# Replacements in an antibody Fv against a GNAT family acetyltransferase

Our target was a GNAT family acetyltransferase from Bacillota: MISPEIIHVNYIKKEAQTGSYCGMRYRLSKGKNEEGDCMDVTIWPEPFCFVKTPAEQKTTKQFSLTQEGCLEAVAWLNEQHKKGSYR

Our starting Fv, its chains marked H: and L: and each numbered sequentially, was: VH: QVQLQQSGPRLVRPSQTLSLTCAISGDSVGAAFTLWSWIRQSPSRGLEWLGRTYYFNKWINDYAVSVKSRITVNPDTSRNQFTLQLNSVTPEDTALYYCARRRLGDGDEVILAFDYWGQGTLVTVSS VL: QSALTQPASVSGSPGQSITISCTGTSSDIGRGNPVNWYQQHPDKAPKVLLYETSKRPSGVSSRFSGSKSGNTASLTISGLQAEDQADYHCSSAASNGNLVFGGGTKLTVL

In silico complex, binder last:
């Protein structure tokens, strides 16, 4: 399962984090919504990186840019992996 | 003044279950953004993270792939402790076992590392 | 899969600077995961020396510094002292969610 220890809120405030887990790729980045700064979490199937993957293969959900938001994002990533057809 | 005090047997026979307890003072096993881990150390493999327990809306456990079929880590809020159970041990499980705390957080004062460790328990798996 | 790679031993004389390397992969250190360093004296539990690659907890000497480049993190100890003789461990998170440690480096002060 994806661990809360590999998702660092202070790092995401500065740079995007990418990773992969058993066929699912993910990217966590600073984003914006009507309430201000947030965290964008995008998933897509391998084998391509974020830039080369078509938008229609990407799913994005927003979370708060806080440690609580990071824990919620981990839970969501693991649920999406469980539901999806990944390896 | 956080302290982690370990207890449990130091000799376990092959195929039996290794059981260790980590009692916590100066903190709560259910504390927010706090991960409670077991780590072992051997000359051949060095330090090896085994697994953790933590509370976020429910109790969550994460286990290392190498031991996930045999390990259980349980919190006990009434005694403010957490336990390790490792089933079906072999001599390869002989090691010095530590419990350790790891904080998460976005505050500058939070040390994002294993900041408190138990005293260690040398467990020998032998006939 | 593989643990982080550290040299098995390093040595130095008092007053010298030494560097201990910790090499991972593009899946851990190379993807930007923070690196922690622990100091372990004989018969003692490890203690935090550096976290988030280069940050020192209160009470850790400024003689200890950390950096990262590509897949490699480095711990530098300047002004080497006899009390620095210990084992040094690096750690980071792997892409599979496991925490991984280096094999450890025994520092001998000559």
């Amino acid at each position: 399962m994806i661990s809360p220890e590999i998702i660092h809120v202070n790092y995401i405030k500065k740079e995007a984090q990418t990773g992969s887990y058993c066929g699912m790729r993910y990217r966590l980045s600073k984003g914006k919504n009507e309430e201000g700064d947030c965290m964008d979490v995008t998933i897509w199937p391998e084998p391509f990186c974020f830039v080369k993957t078509p938008a229609e293969q990407k799913t994005t959900k927003q979370f708060s840019l806080t440690q609580e938001g990071c824990l919620e994002a981990v839970a969501w990533l693991n649920e999406q992996h469980k539901k999806g057809s990944y390896r | 003044q956080v302290q982690l005090q370990q207890s449990g047997p130091r000799l376990v026979r092959p195929s039996q279950t290794l059981s260790l307890t980590c009692a916590i003072s100066g903190d709560s096993v259910g504390a927010a953004f706090t991960l409670w881990s077991w780590i072992r150390q051997s000359p051949s493999r060095g330090l090896e993270w085994l697994g953790r327990t933590y509370y976020f809306n429910k109790w969550i456990n994460d286990y290392a792939v190498s031991v996930k079929s045999r390990i259980t880590v349980n919190p006990d809020t009434s005694r403010n402790q957490f336990t390790l159970q490792l089933n079906s041990v072999t001599p390869e499980d002989t090691a010095l076992y530590y419990c350790a705390r790891r904080r998460l957080g976005d505050g500058d004062e939070v040390i994002l590392a294993f900041d408190y460790w138990g005293q260690g328990t040398l467990v020998t798996v032998s006939s | 899969q593989s643990a982080l790679t550290q040299p098995a031993s390093v040595s130095g004389s008092p007053g010298q600077s030494i560097t201990i390397s910790c090499t991972g992969t593009s899946s851990d250190i190379g993807r930007g995961n923070p690196v922690n360093w622990y100091q372990q004296h004989p018969d003692k539990a490890p203690k935090v020396l550096l976290y988030e690659t280069s940050k020192r907890p209160s009470g850790v000497s400024s003689r200890f510094s950390g950096s990262k480049s590509g897949n490699t993190a480095s711990l530098t100890i300047s002004g080497l002292q006899a009390e620095d003789q210990a084992d040094y461990h690096c750690s980071s998170a792997a892409s599979n969610g496991n925490l991984v440690f280096g094999g450890g480096t025994k520092l001998t002060v000559l």

Nobody measured binding here; every structure and effect came from a computational prediction.

## H:N57K, L:R31S and L:N98D

Together, H:N57K, L:R31S and L:N98D helped predicted binding. In CDR-H2, H:N57 had lacked a stable partner, whereas the longer, positive lysine formed a salt bridge with target E72, a plausible source of the gain. In CDR-L1, serine gave up the arginine's hydrogen bond to the backbone of target T18. Position L:98 made no lasting contact either way. This mutant became the parent, the design on which we built next.

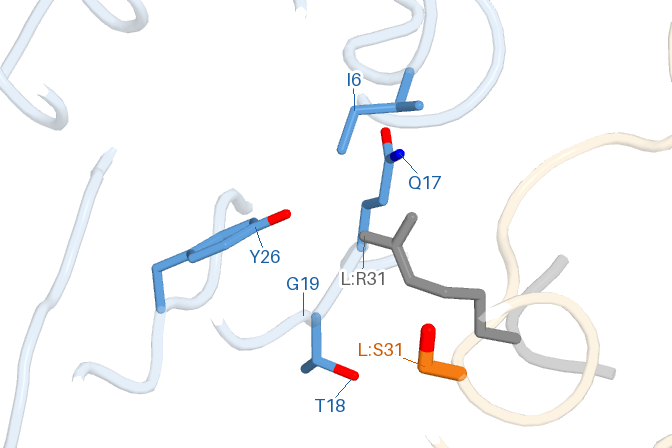
Here is L:R31S near target Q17, T18 and G19, with the old side chain gray, the new one orange and target residues blue. Dashes in these pictures mark polar contacts in a single prediction; some don't hold up in repeat predictions, and the text doesn't count them.

## H:F33D, H:L35I and H:F114I

Given H:F33D, H:L35I and H:F114I, predicted binding dropped sharply. In the parent's CDR-H1, H:F33 had rested against target Q67, E68 and L71, and H:L35 against E5, which H:F114 only grazed. The mutant could not be placed reliably, but trading a ring for a negative charge beside target E68 may have been costly. We kept the parent.

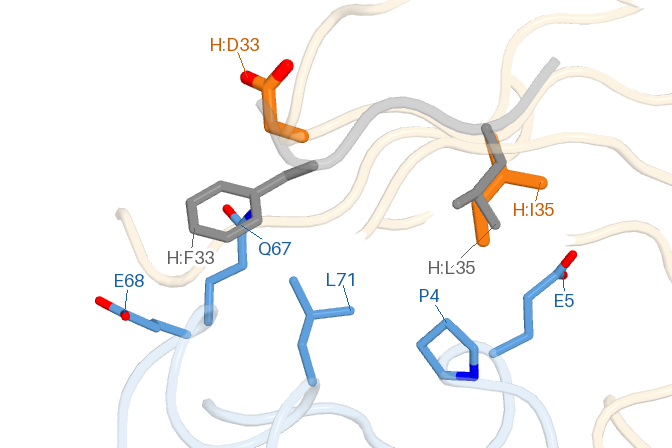
H:F33D and H:L35I appear with target P4, E5, Q67, E68 and L71.

## H:F56L, H:R102Y and L:G97T

After H:F56L, H:R102Y and L:G97T, modelled binding deteriorated. The ring of H:F56 had spanned E68, L71 and E72 on a target helix; the smaller leucine missed E68. In CDR-H3, tyrosine still lay against target E5, without the arginine's salt bridge and hydrogen bond, while L:97 stayed marginal. H:Y54, H:L104 and H:G105 also lost contacts, so no single replacement could be blamed.

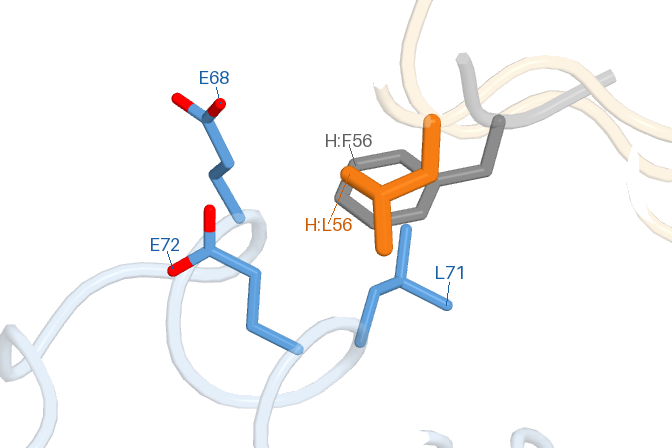
H:F56L is shown beside target E68, L71 and E72.

## H:Y54P, H:L104K and L:A93V

The combination of H:Y54P, H:L104K and L:A93V badly hurt predicted binding. H:Y54 had covered target P4, H:L104 had met E5 and Q67, and L:A93 had touched I6. No trustworthy complex emerged. Proline may have distorted CDR-H2, or lysine may have put a charge where nonpolar packing was preferred.

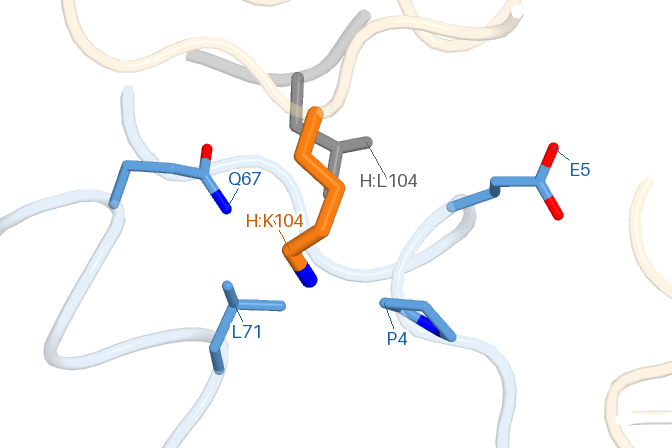
H:L104K is laid onto the parent's pose, among target P4, E5, Q67 and L71.

## H:R52L, H:L104F and L:N96L

With H:R52L, H:L104F and L:N96L, computed binding fell steeply. Leucine at H:52 still touched target E5 but could not pair with its charge. H:F104 lay against target P4, Q67 and L71, and L:96 remained peripheral. The binder shifted, and H:F56 lost target E68. The new packing apparently did not make up for the missing salt bridge and the displacement.

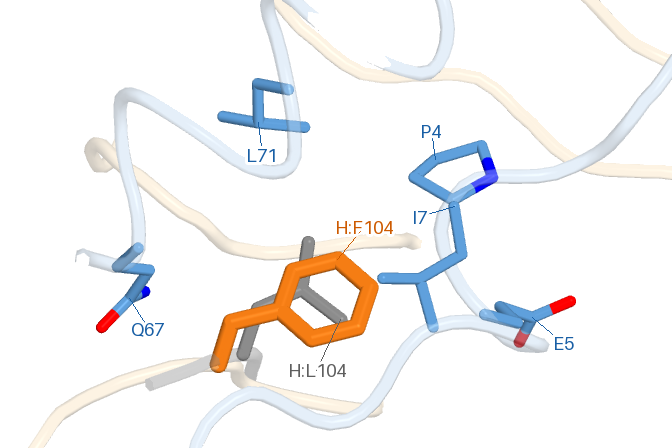
This view shows H:L104F with target P4, E5, I7, Q67 and L71.

## H:L35P, H:R102N and H:L112F

Expected binding weakened after H:L35P, H:R102N and H:L112F. Proline lost the leucine's contact with target E5, and the short asparagine hardly reached that residue. H:L112 had only brushed target H8, whereas phenylalanine settled against P4 and E5. Although other contacts formed, H:Y54 and H:L104 lost their packing, suggesting a less favorable arrangement of the heavy-chain loops.

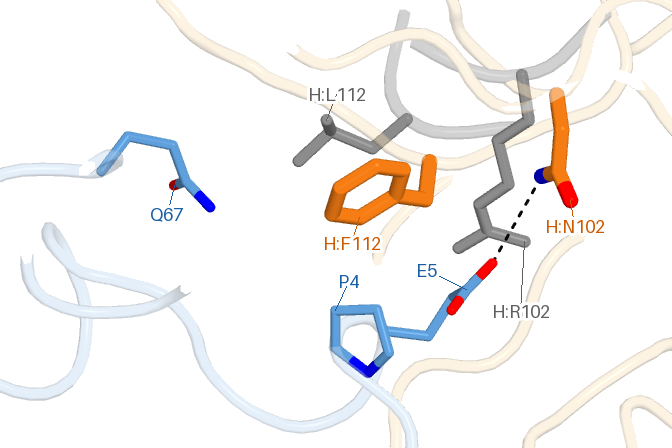
H:L112F and H:R102N appear near target P4, E5 and Q67, with the parent laid onto the mutant's pose.

## H:L35K, H:D106E and L:N96F

The replacements H:L35K, H:D106E and L:N96F greatly harmed modelled binding. H:D106 had touched target V9, made a backbone hydrogen bond to N10 and paired with K13. H:L35 had leaned on target E5, and L:N96 had skimmed M1 and Y21. Glutamate kept the charge but lengthened the side chain; without a dependable structure, we could not tell whether that mattered.

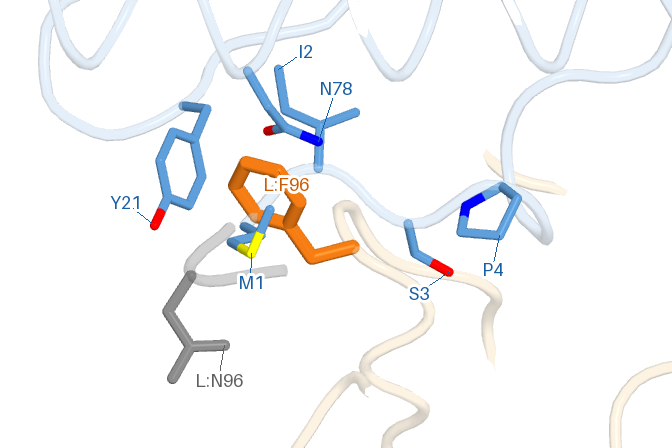
L:N96F is laid onto the parent's pose near target M1, S3 and Y21.

## H:R52L, H:L104Y and L:S31R

Given H:R52L, H:L104Y and L:S31R, predicted binding plunged. This mutant again removed a salt bridge to target E5 and enlarged the leucine lying against E5 and Q67, while restoring the starting arginine near target T18. Its placement was uncertain, but the result echoed the earlier pairing of H:R52L with a ring at H:104.

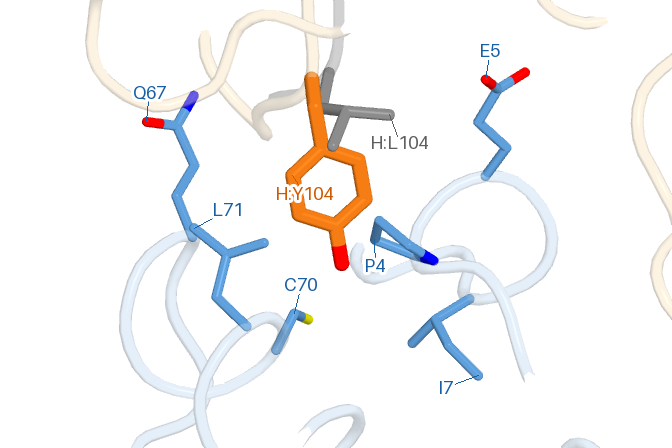
Here is H:L104Y among target P4, E5, Q67 and L71.

## H:F56K, L:S95Q and L:L99Y

After H:F56K, L:S95Q and L:L99Y, computed binding deteriorated severely. In the parent's CDR-L3, L:S95 had grazed target S20 and Y21, and L:L99 had rested on E5. No reliable new contacts could be read. Lysine at H:56 might have seemed suited to target E68 and E72, but it lacked the flat nonpolar face that had covered them and L71.

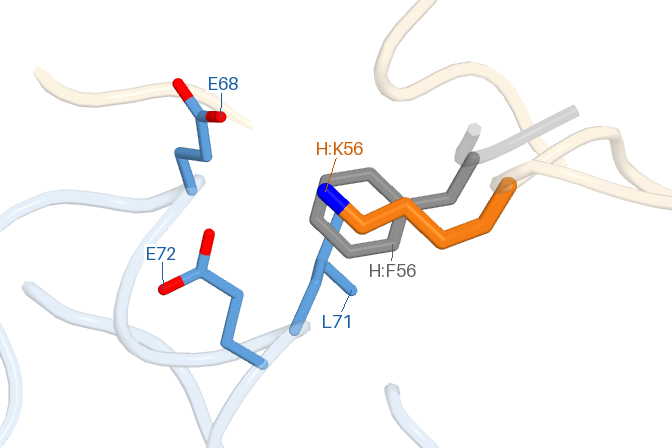
H:F56K is drawn with target E68, L71 and E72.

## H:F33Y, H:L112N and L:A93D

Introducing H:F33Y, H:L112N and L:A93D strongly hurt predicted binding. All three added polarity: a hydroxyl on the ring facing target Q67, E68 and L71, an amide near H8, and a charge against I6. Burying polar groups without partners could have been the penalty, though the complex was too uncertain to confirm it.

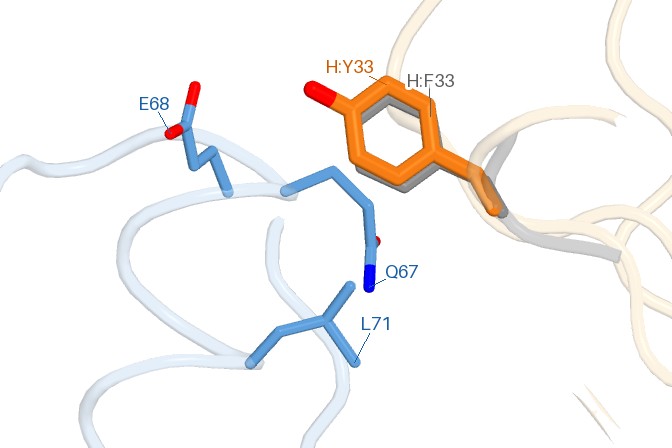
This close-up shows H:F33Y beside target Q67, E68 and L71.

## H:Y54R, H:L112S and L:S95T

With H:Y54R, H:L112S and L:S95T, expected binding dropped a long way. H:L112 and L:S95 had made only glancing contacts, whereas H:Y54 had lain against target P4. Aromatic rings often pair well with proline, making that loss a reasonable suspect, but the mutant found no convincing position on the target.

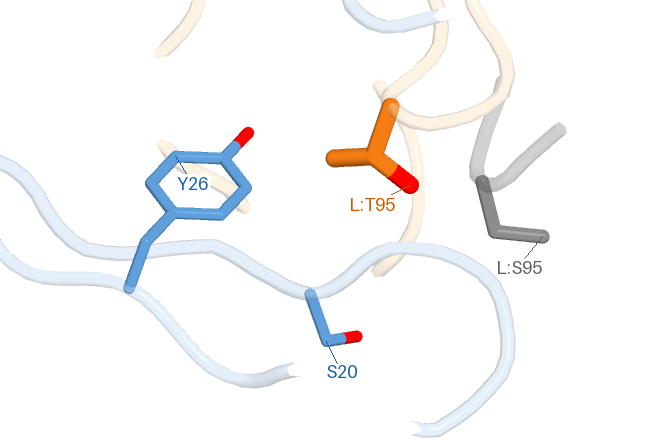
L:S95T appears with target S20 and Y26.

## H:F33D, L:S31N and L:L99Y

Modelled binding worsened after H:F33D, L:S31N and L:L99Y. Aspartate at H:33 kept target Q67 but lost E68 and L71, and H:D106 lost its salt bridge to K13. L:N31 gained a hydrogen bond to the backbone of target T18, while L:Y99 met E5 as leucine had. The losses seemed to outweigh the new bond, and our first mutant remained the parent.

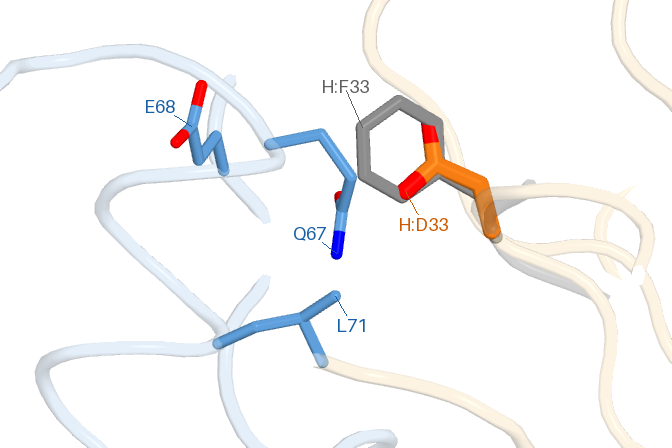
H:F33D is shown next to target Q67, E68 and L71.

## H:G105Q, L:P34L and L:A93Y

The set of H:G105Q, L:P34L and L:A93Y helped predicted binding. Glutamine kept the glycine's backbone hydrogen bond to target Q67 and reached V9 and N10. In CDR-L1, leucine extended the proline's contact with target H8 to Y11. Tyrosine retained target I6, added S3 and E5, and hydrogen-bonded to E5. Broader coverage probably helped, despite contacts lost at H:D106 and L:L99. This mutant became the parent.

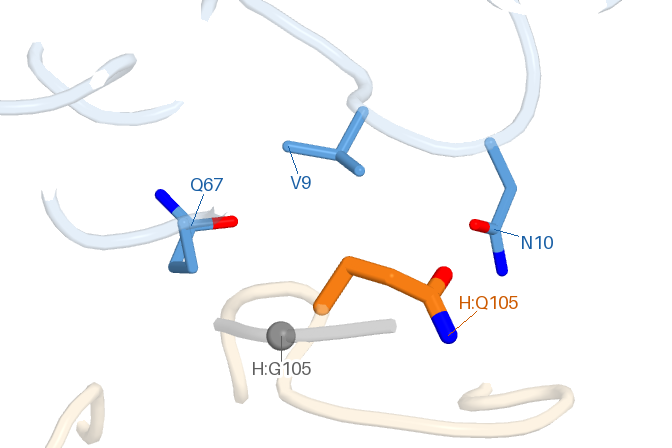
Here is H:G105Q with target V9, N10 and Q67.

## H:F33V, H:R52S and L:E52I

Given H:F33V, H:R52S and L:E52I, computed binding fell far below the new parent's. Valine at H:33 touched target Q67 but missed E68 and L71. Serine lost the arginine's hydrogen bond to target S3 and its salt bridge with E5. In CDR-L2, isoleucine lay against target H8 and Y11 but gave up the hydrogen bond to H8. Any of these losses could have contributed, and we kept the parent.

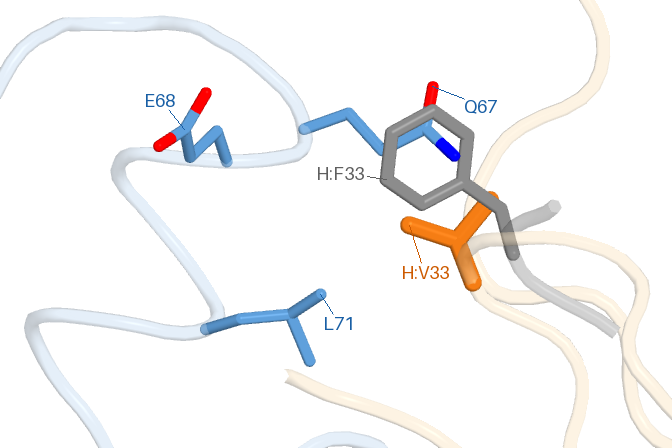
H:F33V is drawn beside target Q67, E68 and L71.

## H:R102F, H:Q105G and L:Y93A

After H:R102F, H:Q105G and L:Y93A, predicted binding improved. The two reversions surrendered their extra contacts, leaving H:G105 bonded through its backbone to target Q67 and L:A93 against I6. Phenylalanine rested on target E5 without the arginine's salt bridge or hydrogen bond. Meanwhile, H:R52 gained packing against target S3 and E5, and H:D106 a backbone hydrogen bond to N10. Perhaps H:R52 was charge partner enough for E5. We kept all three replacements.

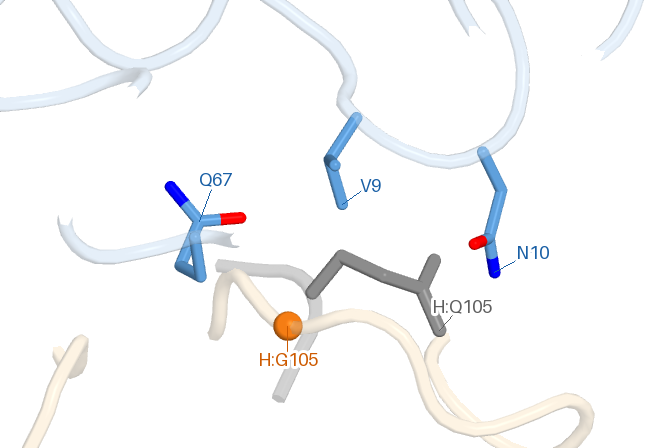
H:Q105G appears with target V9, N10 and Q67.

## What the predictions favored

That last mutant was the best overall, with predicted binding far better than the start's. It carried H:N57K, H:R102F, L:R31S, L:P34L and L:N98D: VH: QVQLQQSGPRLVRPSQTLSLTCAISGDSVGAAFTLWSWIRQSPSRGLEWLGRTYYFKKWINDYAVSVKSRITVNPDTSRNQFTLQLNSVTPEDTALYYCARFRLGDGDEVILAFDYWGQGTLVTVSS VL: QSALTQPASVSGSPGQSITISCTGTSSDIGSGNLVNWYQQHPDKAPKVLLYETSKRPSGVSSRFSGSKSGNTASLTISGLQAEDQADYHCSSAASNGDLVFGGGTKLTVL

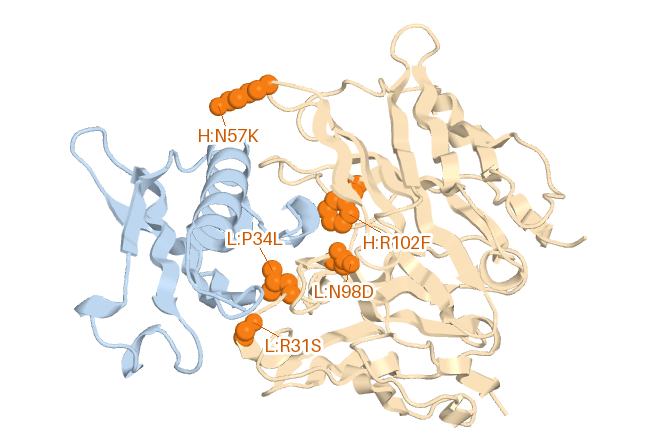
The whole final complex shows the target in pale blue and the binder in pale orange, with side chains that differ from the start as orange spheres.

Because replacements always came in groups, the preferences at single positions remained inferences. On the target helix bearing Q67, E68, L71 and E72, the predictions favored phenylalanines at H:33 and H:56, with lysine at H:57 to meet E72. Around target S3, P4 and E5, they favored arginine at H:52, supported by aromatic H:Y54 and H:F102 and by leucines at H:35, H:104 and L:99.

At target H8 and Y11, the preferred design offered nonpolar L:L34 and hydrogen-bonding L:E52, with H:L112 also against H8. Small residues sufficed at L:31, L:93 and H:105, although larger ones at the last two also appeared in an improved mutant.

The predictions argued against removing the charge at H:52, replacing the rings at H:33, H:54 or H:56, and putting a ring or a positive charge at H:104. Extra contacts elsewhere did not rescue the modelled binding of mutants that disturbed those positions.